Engineer: The starting design is an antibody Fv against a Chlorobium heavy metal transport/detoxification protein.

Target: MQKEFVVTGMRCSSCENLVKEALEELYGVEEVRVSHSEGVVAVSYEPSMVSSAAMIAVIEEQGFKVVS

Starting design: VH: QVQLLESGGKLVKPGGSLRLSCAASGFTISNKAMIWIRQAPGKGLEWISYIGSSDSDIIYADSLMGRFTISRDNAKNSLYLQMNSLRTEDTAVYYCARAKLVLLSPTIPVPIIAHWGQGTLVTVSS VL: DIVMTQSPLSLPVTPGEPASISCRSSQSLLPYEDDNALEWYLQKPGQSPQLLIYLASKRASGVPDRFSGSGSGTDFTLKISRVEAEDAGVYYCMQSLQKPHTFGGGTKVEIK

Backbone model:
């Protein structure tokens, strides 16, 4: 399943790596693509194994804010 | 594909030392939680050592009595277990494992063992 | 350390019949209201262990629906609704609440 989050506060490619690595540690997350220039985090995941709320919590723990 | 391949298991005499290696592929080992688990012949599983996302986050089972050291080499994408002062009761298959996080509702992370290697046999005998 | 106790030690099962395995922890694995920090692993003959169930009741990737986990606090159960030949092996529960993580002693499921 695919989900796209709109995220503010990411300013550089280092921010992209922080978010990508954090989401990849969650059991059930398959692929992560992050674009700081577009403010987007796209995640391929198993919805029975990980929730959107869990992924949002992980993104915001890195210091960024999920708008949608 | 995530793969973990242990090596270095062999016959050693009591009091000896041995270093086990675990080569990781399909992911980069840096900043990943990794675990060593062992299984004595015909016996159950024993969690023995953990290294977290930080290399300072290391925990050992008390049964090891300070004799083993977990470490990793990010350039070689490998995990190690240095075993010293080996005893006959250390005879076991040693598994390398990767932990992943699940969230206890809603935000408490706990590591679970998501991937296991094939194991390498260490025999400690006179 | 949290002590994990499994029963039975050995469970012979006729193919197609249900199987049930018990795991008990020396302290509660429920730190909050909903999720228990308990996993089930299967070690098939000659193989490494594999994850079946996490958080007491959630099936790992690729695990068939015939496997289900239940229980809360200190008492947990793994059920196989209809045992198949490929289900033979040793089943271990593990608590993931505290390091060191600790395993139950294992339950050997044999197909008779």
């Amino acid at each position: 399943m695919q989900k796209e989050f709109v995220v503010t506060g990411m300013r550089c490619s280092s921010c992209e790596n922080l978010v990508k690595e954090a989401l990849e540690e969650l059991y059930g997350v398959e692929e992560v693509r992050v674009s700081h220039s577009e403010g987007v985090v796209a995640v391929s995941y198993e919805p029975s194994m990980v929730s959107s709320a869990a992924m949002i919590a992980v993104i915001e723990e890195q210091g960024f804010k999920v708008v949608s | 594909q995530v793969q973990l391949l242990e090596s270095g298991g062999k016959l050693v005499k009591p009091g000896g030392s041995l270093r086990l290696s675990c080569a990781a592929s399909g992911f980069t080992i840096s900043n990943k939680a990794m675990i060593w688990i062992r299984q004595a012949p015909g016996k159950g599983l024993e969690w023995i050592s953990y290294i977290g996302s930080s290399d300072s986050d290391i925990i050992y089972a008390d049964s090891l009595m300070g004799r083993f050291t977990i470490s990793r080499d990010n350039a070689k994408n490998s995990l190690y277990l240095q075993m010293n002062s080996l005893r006959t009761e250390d005879t076991a298959v040693y598994y390398c494992a990767r932990a992943k996080l699940v969230l206890l509702s809603p935000t408490i992370p706990v590591p679970i063992i998501a991937h296991w290697g094939q194991g390498t046999l260490v025999t400690v005998s006179s | 350390d949290i002590v994990m106790t499994q029963s039975p030690l050995s469970l012979p099962v006729t193919p197609g019949e249900p199987a049930s395995i018990s795991c008990r922890s020396s302290q509660s694995l429920l730190p909050y209201e909903d999720d228990n920090a308990l996993e089930w692993y299967l070690q098939k003959p000659g193989q490494s262990p594999q994850l079946l169930i996490y958080l007491a009741s959630k099936r790992a990737s690729g695990v068939p629906d015939r496997f289900s986990g239940s229980g809360s606090g200190t008492d947990f159960t793994l059920k196989i609704s209809r045992v198949e030949a490929e289900d033979a092996g040793v089943y271990y529960c593990m608590q993931s609440l505290q390091k060191p993580h600790t395993f139950g002693g294992g339950t050997k499921v044999e197909i008779k």

How does it sit?

Analyst: Every structure and binding effect here is a computed prediction, not a laboratory measurement. Binder residues carry VH or VL and are numbered sequentially along each chain; the rest are the target's. CDR-H3 and VL surround the loop residue Tyr27, VL also covers Met49, and VH Arg98 forms a salt bridge with helical Glu25. This is our first reference.

Engineer: What about VH p.Asn31His with VH p.Pro109Ser? The CDR-H1 asparagine grazes Glu21; the CDR-H3 proline has no steady contact.

Analyst: The pair is predicted to boost binding and becomes the reference. The histidine brushes Glu21 and Glu25, the serine makes no lasting contact, and VH Lys100 reaches Glu25, while VL loses some contacts. None of this clearly explains the gain.

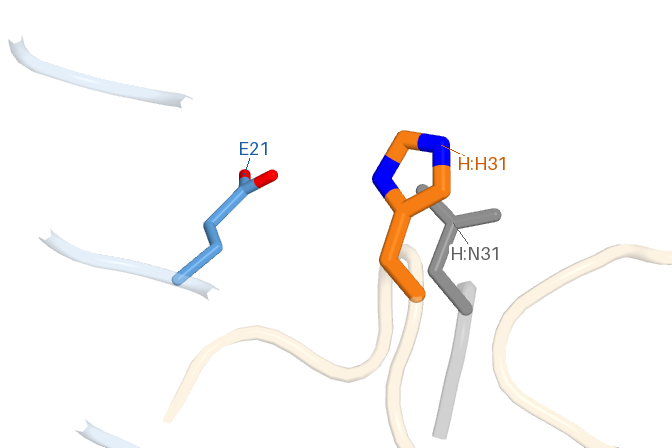
VH p.Asn31His near target Glu21, with the old side chain gray, the new one orange and target residues blue. Each close-up shows one of several predicted models, with close polar atoms joined by dashes; some don't hold up in repeat predictions, and the text doesn't count them.

Engineer: And VL p.Ser61Lys in CDR-L2, where serine skims Tyr27 and Met49?

Analyst: It is superior by the score and carries forward. Lysine forms a salt bridge with Glu30 and lies against Met49, probably because it has both the reach and the charge.

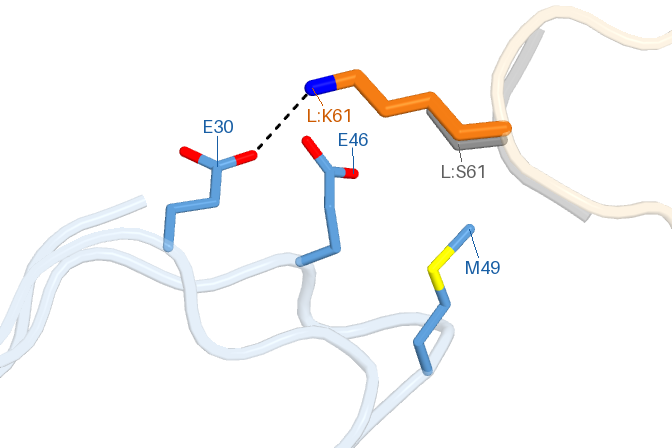
VL p.Ser61Lys with target Glu30, Glu46 and Met49.

Engineer: VL Tyr54, in the framework, rests on Tyr27. What does VL p.Tyr54Arg do?

Analyst: It is computed to be unfavorable. Arginine keeps Tyr27, adds Met49 and hydrogen-bonds to the Ser48 backbone, yet tyrosine may simply fit this surface better.

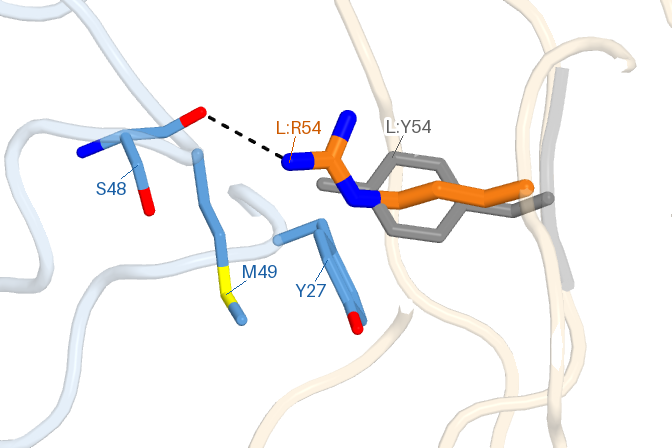
VL p.Tyr54Arg with target Tyr27, Ser48 and Met49.

Engineer: VH Arg98 in CDR-H3 now hydrogen-bonds to the Glu24 backbone. How does VH p.Arg98Tyr fare?

Analyst: The swap is predicted to diminish binding. Tyrosine keeps that bond, but VH Leu103 leaves Ala54 and VH Ile112 leaves Tyr27, suggesting that the loop shifts in this background.

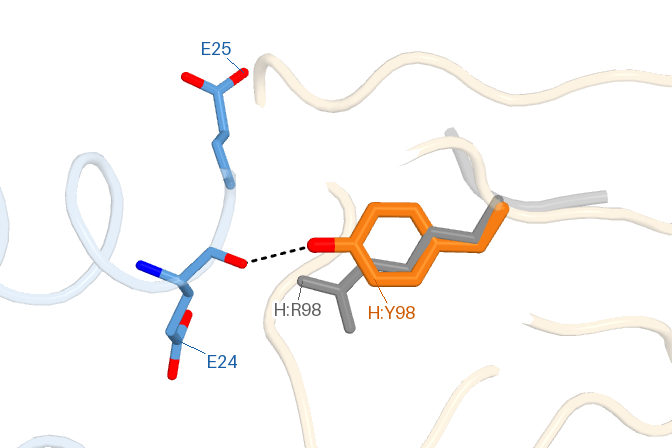
VH p.Arg98Tyr with target Glu24 and Glu25.

Engineer: What of VH p.Ile112Trp, at a CDR-H3 position that touches Tyr27?

Analyst: It is far inferior by the score, and the complex cannot be placed reliably. Tryptophan may be too bulky here.

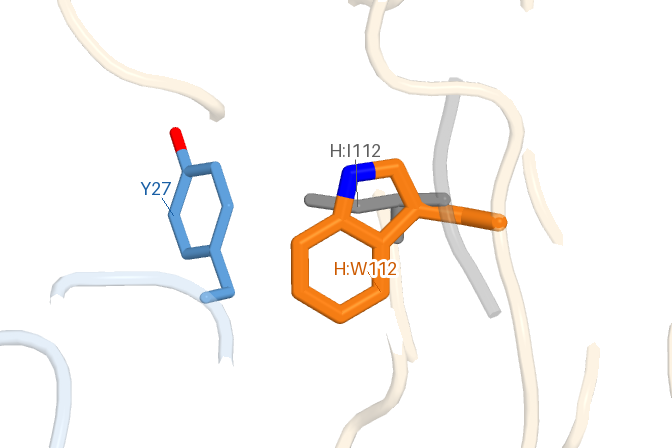
VH p.Ile112Trp with target Tyr27.

Engineer: Take VH p.Ala33Lys with VL p.Pro31Ala. The CDR-H1 alanine grazes Glu25; the CDR-L1 proline has no stable partner.

Analyst: Together they are computed to be favorable, making a new reference. The lysine bridges to Glu25, the new alanine holds no contact, and VL Lys61 gains a backbone hydrogen bond to Tyr27. Charge pairing plausibly helps, though neither swap is isolated.

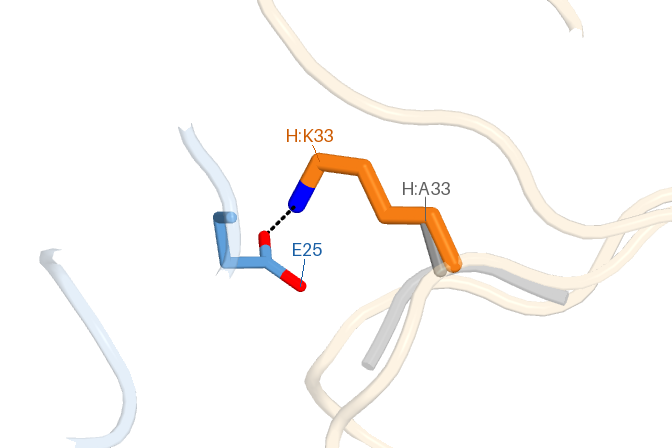
VH p.Ala33Lys with target Glu25.

Engineer: And VH p.Ile112Val, at that same contact with Tyr27?

Analyst: The score is essentially unchanged, so isoleucine stays. Valine still touches Tyr27, although VL Lys61 loses its backbone bond. A modest branched side chain seems sufficient.

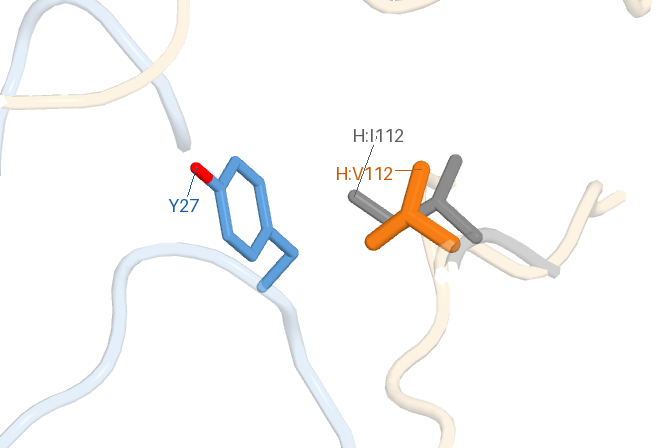
VH p.Ile112Val with target Tyr27.

Engineer: Consider VH p.Ser53Phe, VH p.Leu101Pro and VL p.Tyr54Ser. The CDR-H2 serine skims Glu25, the CDR-H3 leucine pairs backbone to backbone with Glu25 and Tyr27, and the tyrosine meets Tyr27.

Analyst: This variant is predicted to diminish binding sharply. Phenylalanine finds no steady partner, serine gives up Tyr27, and proline, lacking an amide hydrogen, loses the Glu25 backbone bond. Salt bridges from VH Lys32 and VH Lys33 vanish too. Any of these losses could contribute.

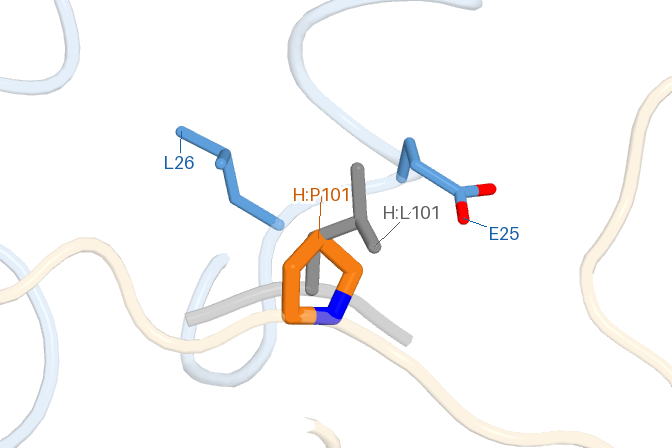
VH p.Leu101Pro with target Glu25 and Leu26.

Engineer: How about VH p.Lys100Ile, VH p.Ala114Tyr and VL p.Lys61Phe? In CDR-H3, the lysine lies along Glu25, Leu26 and Tyr27, and the alanine touches Tyr27. VL Lys61 contacts Tyr27 and Met49 and bridges to Glu30 and Glu46.

Analyst: They are computed to be strongly unfavorable, with no trustworthy binding geometry. Lost positive charge and crowding around Tyr27 are both possible causes.

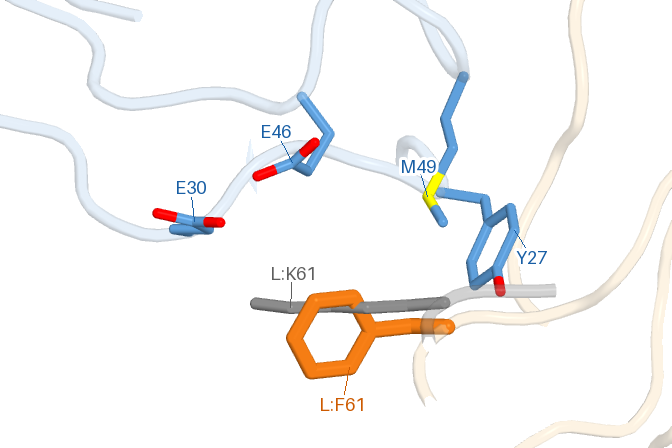
VL p.Lys61Phe with target Tyr27, Glu30, Glu46 and Met49.

Engineer: VL Arg59 in CDR-L2 only brushes Met49. Does VL p.Arg59Asn matter?

Analyst: It is computed to be neutral, and the reference stands. Asparagine makes the same glancing contact, so the position looks peripheral.

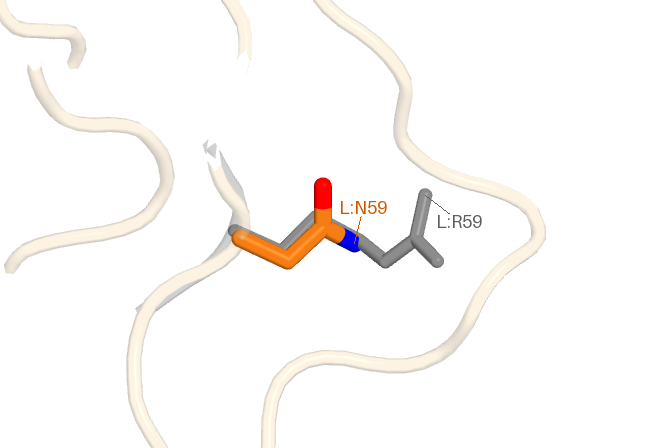
VL p.Arg59Asn, with no target residue close enough to draw.

Engineer: What about VH p.His31Asn, VH p.Lys33Ala and VL p.Lys61Ser? The histidine grazes Glu21 and Glu25, while the lysines bridge to Glu25 and to Glu30 and Glu46, respectively.

Analyst: By the score, these reversions are far inferior. Asparagine hydrogen-bonds to Glu21, alanine just skims Glu25, and serine keeps only Met49. The missing salt bridges probably outweigh the new bond.

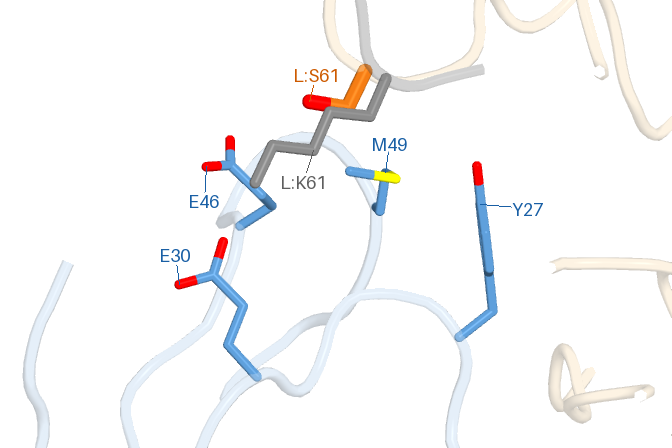
VL p.Lys61Ser with target Tyr27, Glu30, Glu46 and Met49.

Engineer: Suppose VL p.Lys61Ser comes with VH p.Lys32Arg and VH p.Lys100Gln. VL Lys61 has those salt bridges, VH Lys32 in CDR-H1 pairs with Glu24, and VH Lys100 spans Glu25 to Tyr27.

Analyst: The combination is predicted to diminish binding. Arginine bridges to Glu24 and Glu25, and glutamine hydrogen-bonds to the Glu24 and Leu26 backbones. Serine forfeits Glu30 and Glu46, a likely cost given the earlier gain from lysine alone.

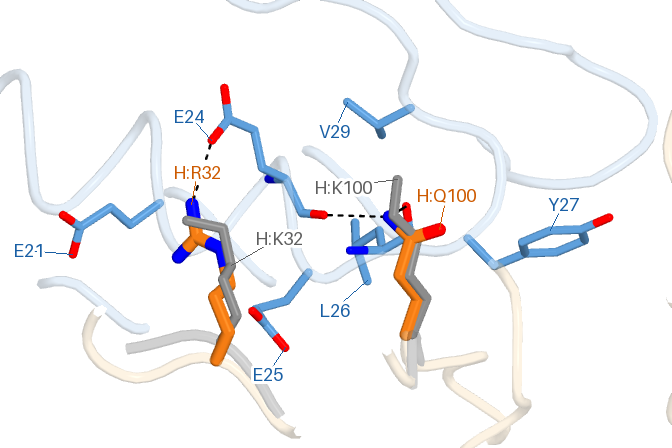
VH p.Lys100Gln and VH p.Lys32Arg with target Glu21, Glu24, Glu25, Leu26 and Tyr27.

Engineer: And VH p.Arg98Tyr, VH p.Lys100Gln and VH p.Ala114Ser? Arginine bonds to the Glu24 backbone, lysine spans Glu25 to Tyr27, and alanine touches Tyr27.

Analyst: This variant is superior by the score and becomes the reference. Glutamine bonds to the Glu24 and Leu26 backbones, tyrosine grazes Glu24 and Glu25, and serine keeps Tyr27. VH Thr28 engages Glu21 and Glu24, though the VH Lys33 bridge and some nonpolar contacts go. The tyrosine was unfavorable alone, so glutamine may be taking over the bond to Glu24.

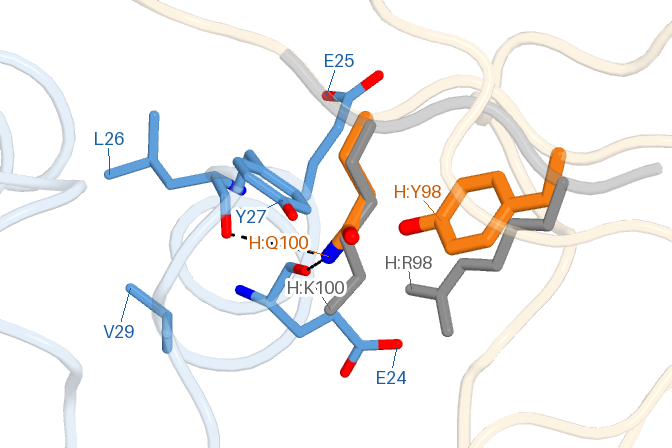
VH p.Lys100Gln and VH p.Arg98Tyr with target Glu24, Glu25, Leu26 and Tyr27.

Engineer: What happens with VH p.Ser114Arg and VL p.Lys61Gly? Both old residues contact Tyr27, and the lysine also holds Glu30 and Met49.

Analyst: Binding is predicted to diminish greatly, and the placement becomes uncertain. Arginine may crowd Tyr27, while glycine cannot form a salt bridge.

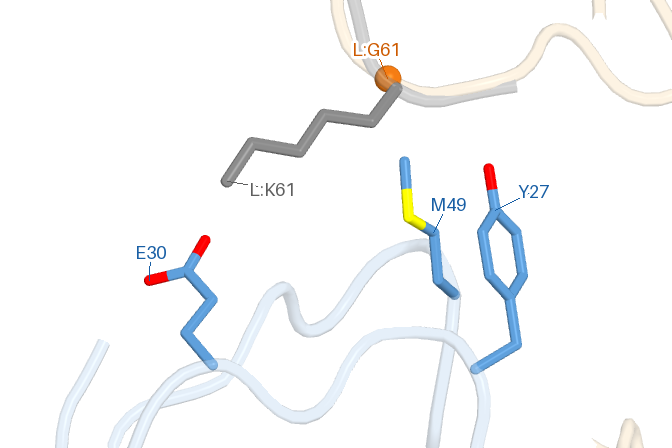
VL p.Lys61Gly with target Tyr27, Glu30 and Met49.

Engineer: How do VH p.Tyr98Arg and VH p.Leu101His fare? Tyrosine skims Glu24 and Glu25; leucine rests on Glu25 and pairs with the Glu25 and Tyr27 backbones.

Analyst: They are computed to be unfavorable. Arginine regains the Glu24 backbone, and histidine keeps the pairing while adding a bond to the Glu25 backbone. However, VH Thr28 lets go of Glu21 and Glu24, which may be the cost.

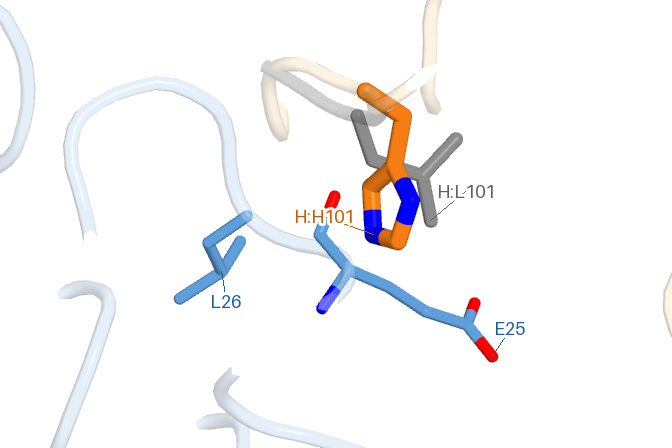
VH p.Leu101His with target Glu25 and Leu26.

Engineer: And VH p.Phe27Met with VL p.Tyr54Phe? The CDR-H1 phenylalanine brushes Glu24, and the tyrosine sits against Tyr27.

Analyst: The pair is inferior by the score. Methionine has no lasting contact, while the new phenylalanine touches Tyr27 and Met49. VH Lys33 regains Glu25, but VH Thr28 and VH Lys32 lose contacts, perhaps because the ring at VH 27 supported their loop.

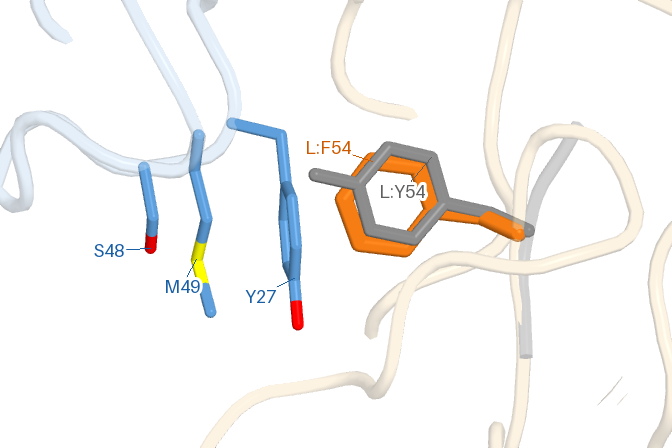
VL p.Tyr54Phe with target Tyr27, Ser48 and Met49.

Engineer: What about VH p.Leu101Glu with VH p.Leu103Val? The first leucine holds Glu25 and Tyr27; the second, also in CDR-H3, touches Ala54.

Analyst: These swaps are predicted to diminish binding. Valine keeps Ala54. Glutamate keeps the backbone bonds but no longer nestles against Glu25, possibly through charge repulsion, and VH Thr28 loses its bond to Glu24.

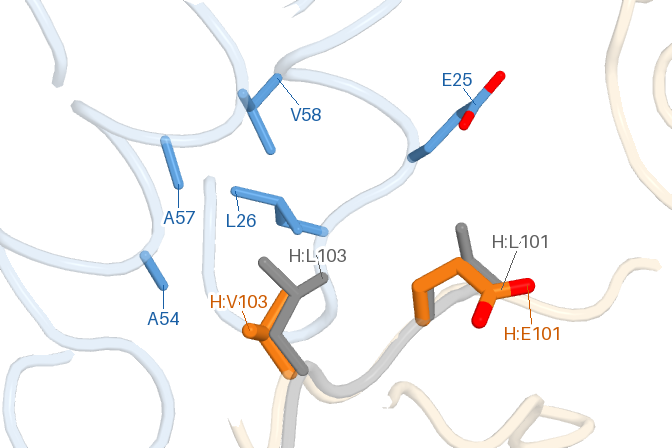
VH p.Leu101Glu and VH p.Leu103Val with target Glu25, Leu26, Ala54, Ala57 and Val58.

Engineer: Which design is best overall?

Analyst: The current reference, far superior to the start by the score and with a confidently modelled interface. It carries VH p.Asn31His, p.Ala33Lys, p.Arg98Tyr, p.Lys100Gln, p.Pro109Ser and p.Ala114Ser, plus VL p.Pro31Ala and p.Ser61Lys.

Final design: VH: QVQLLESGGKLVKPGGSLRLSCAASGFTISHKKMIWIRQAPGKGLEWISYIGSSDSDIIYADSLMGRFTISRDNAKNSLYLQMNSLRTEDTAVYYCAYAQLVLLSPTISVPIISHWGQGTLVTVSS VL: DIVMTQSPLSLPVTPGEPASISCRSSQSLLAYEDDNALEWYLQKPGQSPQLLIYLASKRAKGVPDRFSGSGSGTDFTLKISRVEAEDAGVYYCMQSLQKPHTFGGGTKVEIK

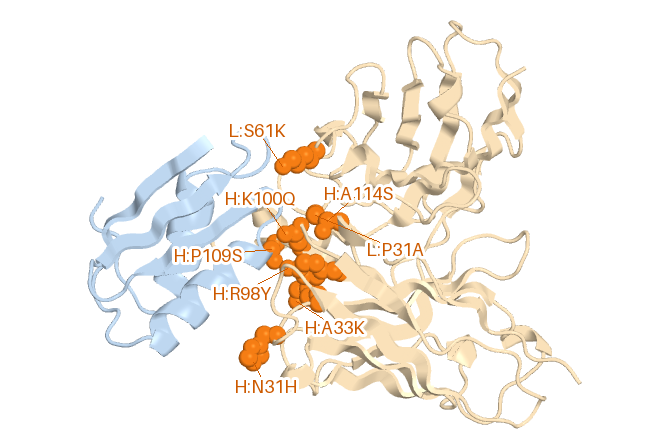
The whole final complex, with the target pale blue, the binder pale orange and side chains that differ from the start as orange spheres.

Engineer: So what does this target want?

Analyst: The predictions favor positive charge facing its glutamates: lysine at VL 61 for Glu30, the clearest single gain, and at VH 32 for Glu24. They favor hydrogen bonds to the backbone from Glu24 to Tyr27, supplied by VH Thr28, VH Leu101 and VH Gln100, the last adopted only alongside VH Tyr98 and VH Ser114. Around Tyr27, they favor tyrosine at VL 54, nonpolar VL Leu51 and VH Val102, isoleucine or valine at VH 112, and a small residue at VH 114. VH Leu103 covers Ala54.

They argue against tryptophan at VH 112 and arginine at VL 54. On the weaker evidence of combined swaps, they also disfavor bulk at VH 114 and proline, histidine or glutamate at VH 101. Extra contacts alone do not ensure better predicted binding.